The target is a PIN domain-containing protein from an unclassified Candidatus Bathyarchaeota archaeon. The site is mostly helical, with a few loop residues, and mixes hydrophobic side chains with charged ones.

Target sequence: MAGRAEAVIDASVVVKWFSEEEGTQSALKLRGEHIDGVMTLMAPDLLLYEVANALRYKPGFNEEKVGMAIGDLMDIQIDLIVPSRELVERSTALAYEYDITVYDSCYLALSEAMGVSLQTSDKRFYDNAKASGRLEHI

The binder is a 113-residue nanobody, starting from this sequence: QVQLQESGGGLVQPGGSLRLSCAASGTIPSVNTVGWYRQAPGKERELVASILFLRVTIYAESVEGRFTISRDNVKNTLYLQMNSLKPEDTAMYYCRDITTNSWGQGTQVTVSS

Predicted starting complex, target first:
């Protein structure tokens, strides 16, 4: 059993890797720990689309730069999880339980399935689902 | 921790060019986000240009097309090529390793006739 920590991250954390805003330093720390092999970062494969969409609206980004950013993100080999029937069913249940979108709950479902924390910079998501005990707000 | 030192500032006429350099005392990992900031008197420090992650470059709207950020990982040096300079570009320019939140001391750029 490896002694390295594991966590799920969502798009709000990854977007901070590409913009300077509140929480960027904490987000970059997680990226550094992943690159250094101290931390294993995981996410649903939806992450790629959410990050691309968020970056599309950031100042200074265009089609070419969003594509380059997604390529860089994929190059550091975050463990991207394809949906399973069970995961989608659980995501749906959590969406009803916490009154959140399925796009948010799929991250929570993955953290539950893996027995690890979900790192988020999304205050609204954190506030809505913190009773699960799985979210950390960074 | 790696120390950063800017150079290349000076007095230049409008329309002129300057090349700023930022020498690092050690290796800056190629994955680190790095950038140039500036602060004019009485104003907040603002981002001018950055290299995000591995190779994505971002520029402030006011300098897009005139300034170019680059890095030489062998020399551990970050550059800012500033062309078509305007009086409003007058400021103290700072380099930064954004990932580690390390700042240089600054170099003054003054654009006046």
């Amino acid at each position: 059993m490896a002694g390295r920590a594991e966590a799920v991250i969502d798009a709000s954390v990854v977007v901070k890797w590409f913009s300077e805003e509140e929480g960027t330093q904490s987000a970059l720390k997680l990226r550094g720990e992943h690159i250094d092999g101290v931390m294993t970062l995981m996410a649903p494969d939806l992450l790629l689309y959410e990050v691309a969409n968020a970056l599309r609206y950031k100042p200074g980004f265009n089609e070419e730069k969003v594509g380059m950013a997604i390529g860089d993100l994929m190059d550091i080999q975050i463990d991207l999880i394809v949906p399973s029937r069970e995961l989608v069913e659980r995501s749906t249940a959590l969406a009803y339980e916490y009154d959140i979108t399925v796009y948010d709950s799929c991250y929570l479902a993955l953290s539950e399935a893996m027995g690890v924390s979900l790192q988020t910079s999304d205050k609204r998501f954190y506030d809505n689902a913190k009773a699960s005990g799985r979210l950390e707000h960074i | 921790q790696v120390q950063l030192q800017e150079s290349g500032g000076g007095l230049v006429q409008p329309g002129g060019s300057l090349r700023l350099s930022c020498a690092a005392s050690g290796t800056i990992p190629s994955v680190n986000t790095v950038g140039w900031y500036r602060q004019a008197p009485g104003k907040e420090r603002e981002l001018v240009a950055s290299i995000l992650f591995l190779r994505v470059t971002i520029y402030a709207e006011s300098v897009e097309g005139r300034f170019t950020i680059s890095r030489d990982n062998v020399k551990n040096t970050l550059y800012l090529q500033m062309n078509s300079l305007k009086p409003e570009d007058t400021a103290m320019y700072y380099c930064r390793d954004i990932t580690t939140n390390s700042w240089g001391q600054g170099t003054q750029v003054t654009v006046s006739s």

Every structure and outcome here is a computational prediction, and none has been measured. Residues are numbered sequentially along each chain, not by an antibody scheme.

In the starting model, the binder's CDR2 lies across target W17, F18, F61 and the helix running from K65 to I76. CDR1 meets target R31 and I35, while CDR3 reaches target E20, Q25 and R31. Each mutant is made from the running best and compared with it, and all substitutions are in the binder.

What does L54→E do in CDR2, where the leucine rests against target D72?

Result: Computed binding is about level, and the starting design stays. The glutamate only grazes D72, and binder T57 loses a hydrogen bond to target K65. The leucine's packing seems to count for little.

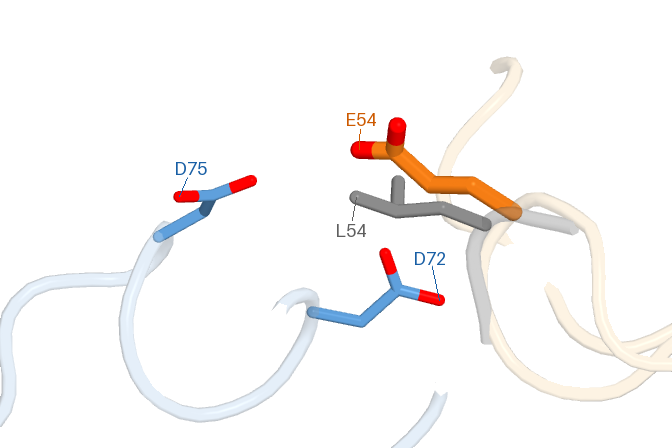
L54→E near target D72 and D75, with the old side chain gray, the new one orange and target residues blue. In every panel, a dashed line is a polar contact in that particular model; some don't hold up in repeat predictions, and the text doesn't count them.

How about V56→Y, at a CDR2 valine that sits against target F61, M68 and A69?

Result: The mutant ranks lower and cannot be placed reliably on the target. Tyrosine is probably too bulky for this hydrophobic spot.

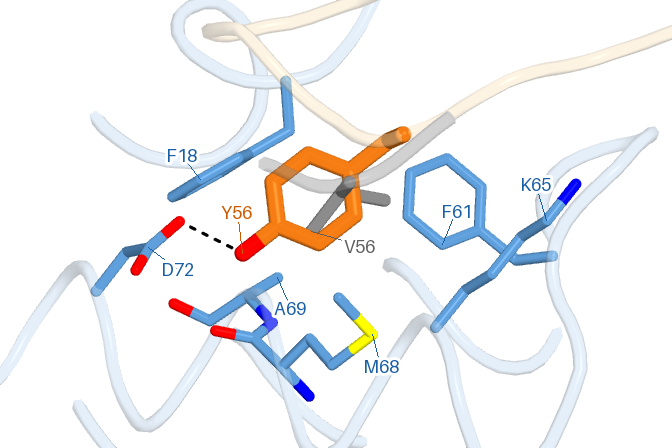
V56→Y among target F18, F61, K65, M68, A69 and D72.

In CDR3, R96 forms a salt bridge with target E20. What follows from R96→L?

Result: Computed binding goes down, and the pose becomes uncertain. Leucine cannot pair with a carboxylate, so losing the salt bridge is the likely cause.

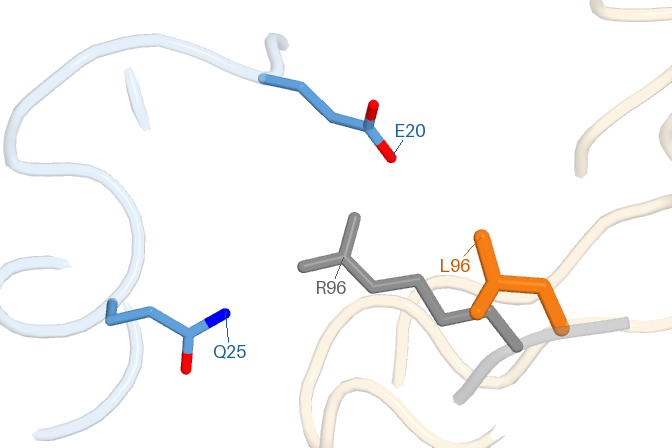
R96→L beside target E20 and Q25.

What if L54→S, at the leucine touching target D72, comes with I58→V, at a CDR2 isoleucine lying on target loop residues G60 and F61?

Result: The predicted effect is negative, with no dependable pose to inspect. Since position 54 tolerates glutamate, suspicion falls on the shorter side chain at 58, though neither substitution is tested alone.

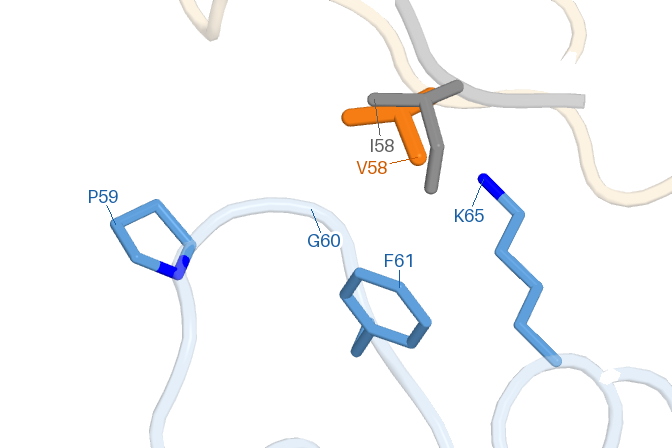
I58→V next to target P59, G60, F61 and K65.

How do L54→E, T57→N and I58→P fare together? Binder L54 touches target D72, T57 hydrogen-bonds to target K65, and I58 covers target G60 and F61.

Result: The combination is predicted to destabilize the complex, and its contacts are unresolved. L54→E changes little alone, which points toward the substitutions at 57 and 58.

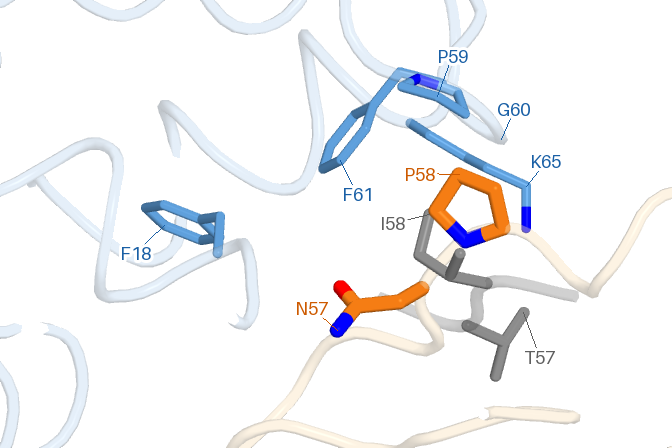
I58→P and T57→N laid onto the earlier design's pose, near target G60, F61 and K65.

And I58→P by itself, replacing only the isoleucine on target G60 and F61?

Result: This mutant ranks lower too, again without a trustworthy pose. Proline offers less reach and restricts the backbone, and either could spoil the fit against the target loop.

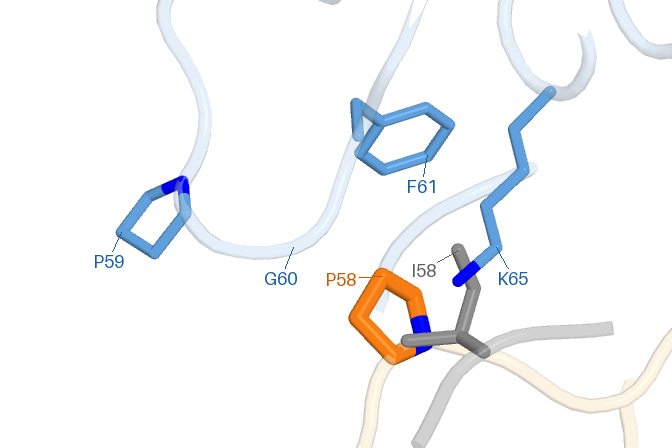
I58→P with target P59, G60, F61 and K65.

What happens with T33→R, I58→V and T100→K? T33 in CDR1 brushes target W17 and R31, I58 lies on target G60 and F61, and T100 in CDR3 just reaches target Q25.

Result: The set is predicted to be harmful, and no clear binding mode emerges. Added positive charge near target R31 may contribute, as may the smaller residue at 58, but their effects cannot be separated.

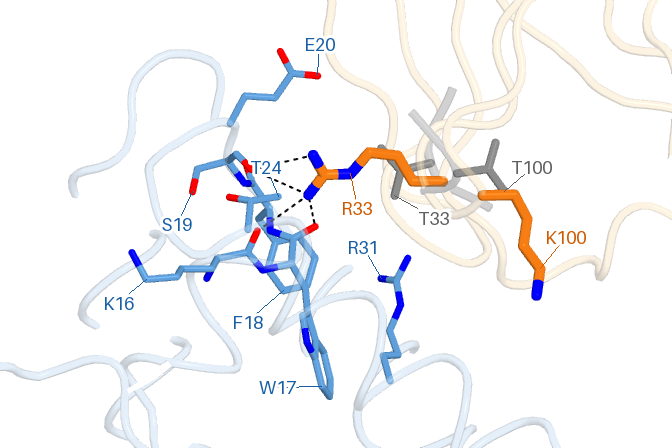
T33→R and T100→K with target residues including W17, F18, E20 and R31.

What about N32→W, V56→D and I58→W? N32 in CDR1 makes glancing contact with target R31, V56 sits on target F61, M68 and A69, and I58 meets target G60 and F61.

Result: Computed binding goes down sharply, leaving the starting design in place. The pose is unreliable, but burying an aspartate among hydrophobic residues is a plausible cost, and either tryptophan could add crowding.

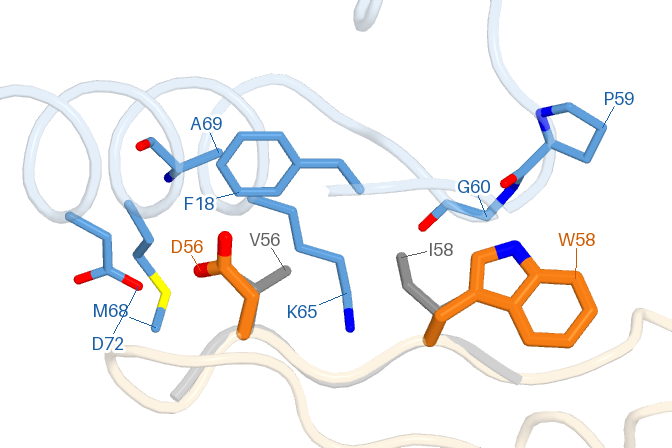
V56→D and I58→W laid onto the earlier design's pose, near target G60, K65, M68 and A69.

L52 in CDR2 leans on target F18. What does L52→W do?

Result: The mutant ranks far higher and becomes the running best. The tryptophan spreads over target W17, F18, S19, E20 and T24. That broader packing appears to outweigh the loss of binder T99's hydrogen bond to target R31.

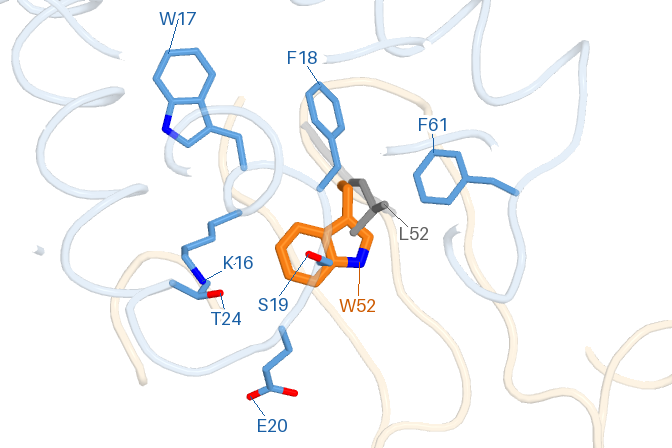
L52→W with target residues including W17, F18, S19, E20 and T24.

With W52 in place, what comes of V31→T, F53→L and N101→D? Binder V31 has a backbone hydrogen bond to target R31, F53 nestles among target F18, R31, D72 and I76, and N101 in CDR3 skims target Q25.

Result: The predicted effect is positive, and all three substitutions are carried forward. Binder T31 keeps the backbone bond and rests on target I35, L53 has the same neighbors as the phenylalanine, and D101 remains peripheral. Binder T33 gains a hydrogen bond to target R31, while L54 and R55 gain backbone hydrogen bonds to target D72. A smaller residue at 53 may let CDR2 settle closer, though no substitution can be credited individually.

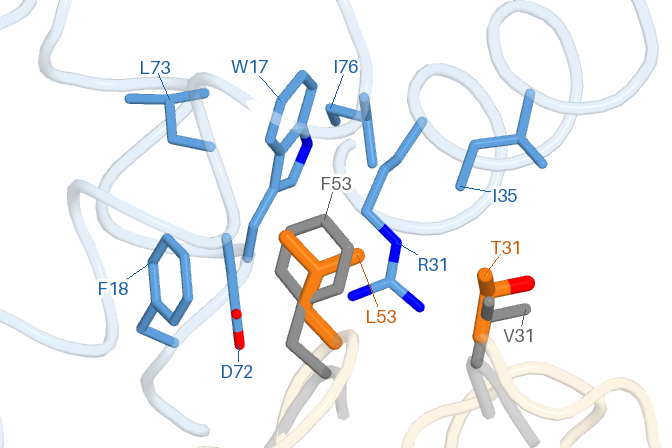
F53→L and V31→T with target residues including F18, R31, I35, D72 and I76.

How does the design respond to L53→W, L54→H and I98→N? L53 sits among target F18, R31, D72 and I76, and L54 touches target D72 and makes a backbone hydrogen bond to it. In CDR3, I98 has a backbone hydrogen bond to target Q25.

Result: Together they are predicted to destabilize the complex severely, and the new contacts cannot be read with confidence. Tryptophan may overfill the space at 53, but the other substitutions could share the blame.

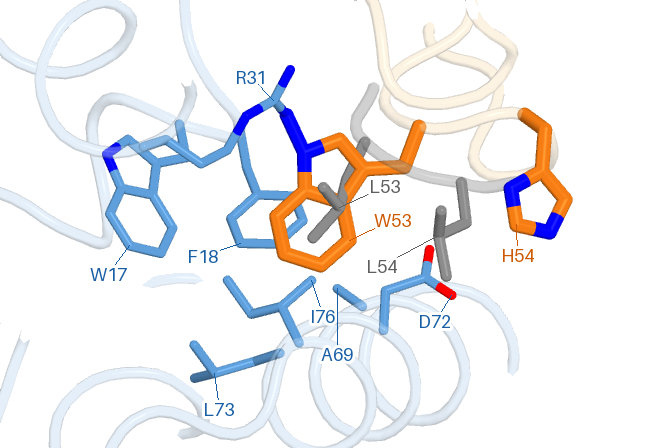
L53→W and L54→H with target residues including F18, R31, D72 and I76.

What if L53→F restores the original ring amid target F18, R31, D72 and I76, while I98→W replaces the isoleucine bonded through the backbone to target Q25?

Result: This mutant ranks far lower. F53 additionally reaches target W17 and L73, and W98 keeps the Q25 bond while packing against and hydrogen-bonding to target E20. However, binder T33 loses its bond to target R31, and W52 leaves target T24. The larger residues may gain their contacts by displacing their neighbors.

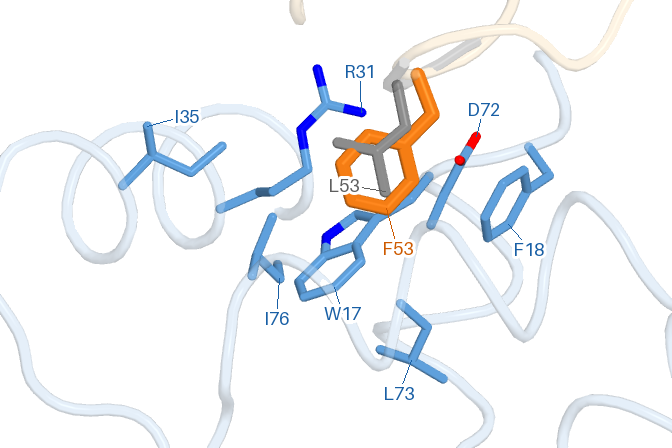
L53→F with target residues including W17, F18, R31, D72, L73 and I76.

What about the reversion W52→L, paired with T99→N in CDR3? In the running best, W52 spans target W17 through E20 plus T24, and T99 once again hydrogen-bonds to target R31.

Result: Computed binding goes up by a wide margin, making this the running best. L52 contacts target F18 and F61 and makes a backbone hydrogen bond to target R31, while N99 and I98 both settle on target L28. Binder V56 trades target F61 for K65 and gains a backbone hydrogen bond to target D72, and R55 comes off target M68.

Tryptophan at 52 is thus favored in the starting design but dispensable here. Perhaps the other substitutions allow a seating that suits leucine, or perhaps N99 supplies the gain; the pair is never split.

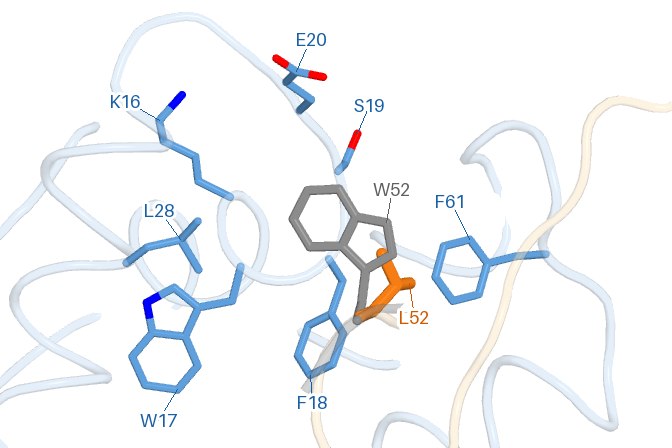
W52→L with target residues including W17, F18, E20, L28 and F61.

R55 in CDR2 holds target D72 through a salt bridge and a backbone hydrogen bond. What does R55→F change?

Result: It is predicted to be harmless but offers no clear gain, so arginine stays. Phenylalanine keeps the backbone bond and lies against D72, suggesting that the charge is not essential.

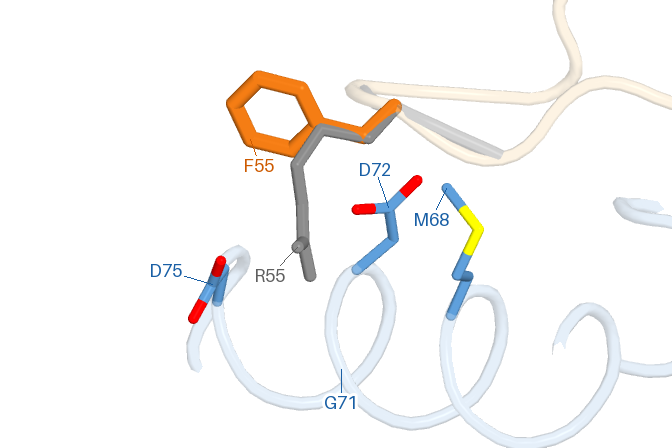
R55→F beside target M68, G71, D72 and D75.

What does Y59→A do to a CDR2 tyrosine that only brushes target G60 and K65?

Result: The mutant ranks about the same and is not kept. Alanine still grazes G60, and binder I98 loses contact with target L28. The tyrosine ring apparently contributes little.

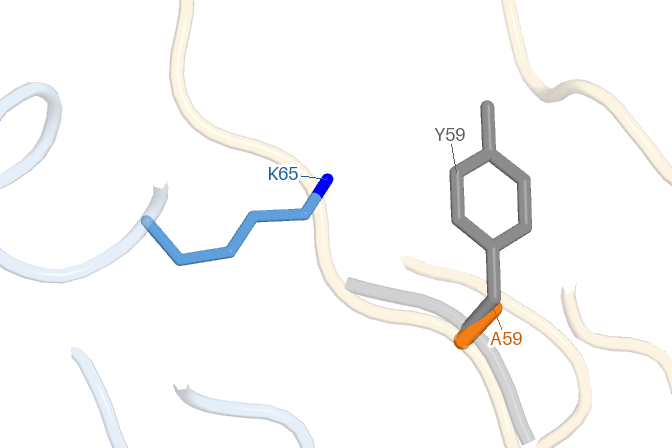
Y59→A near target K65.

The best design overall carries V31→T, F53→L, T99→N and N101→D, with position 52 back at leucine. It ranks far higher than the start, and its interface is predicted with confidence.

Final sequence: QVQLQESGGGLVQPGGSLRLSCAASGTIPSTNTVGWYRQAPGKERELVASILLLRVTIYAESVEGRFTISRDNVKNTLYLQMNSLKPEDTAMYYCRDINTDSWGQGTQVTVSS

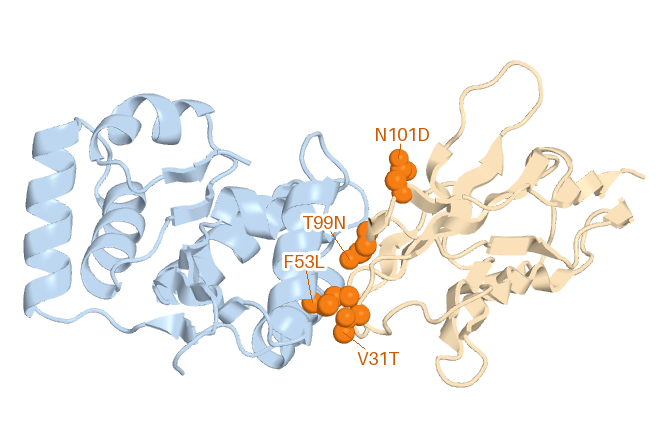
The final complex, with the target pale blue, the binder pale orange and side chains that differ from the start as orange spheres.

Against this target, the predictions favor a CDR2 with moderately sized aliphatic side chains. Binder L52 and L53 gather around target F18, with L53 extending to I76. V56 fits against target M68 and A69, and I58 covers target G60 and F61. Position 52 can also take tryptophan, depending on the rest of the design.

Polar contacts surround that core. Binder positions 54 to 56 make backbone hydrogen bonds to target D72, T57 bonds to target K65, and T31 and T33 bond to target R31. Binder R96 and framework Y37 engage target E20, while I98 and N99 rest on target L28. The side chains at 54, 55 and 59 each tolerate the single substitution tried.

The predictions argue against tyrosine at 56, proline at 58 and giving up the arginine at 96. On weaker evidence from combined substitutions, they also disfavor a charge at 56, other replacements for I58, and aromatic residues at 53 alongside changes to I98. A close fit that preserves the hydrogen bonds to target R31 and D72 appears to matter more than added bulk.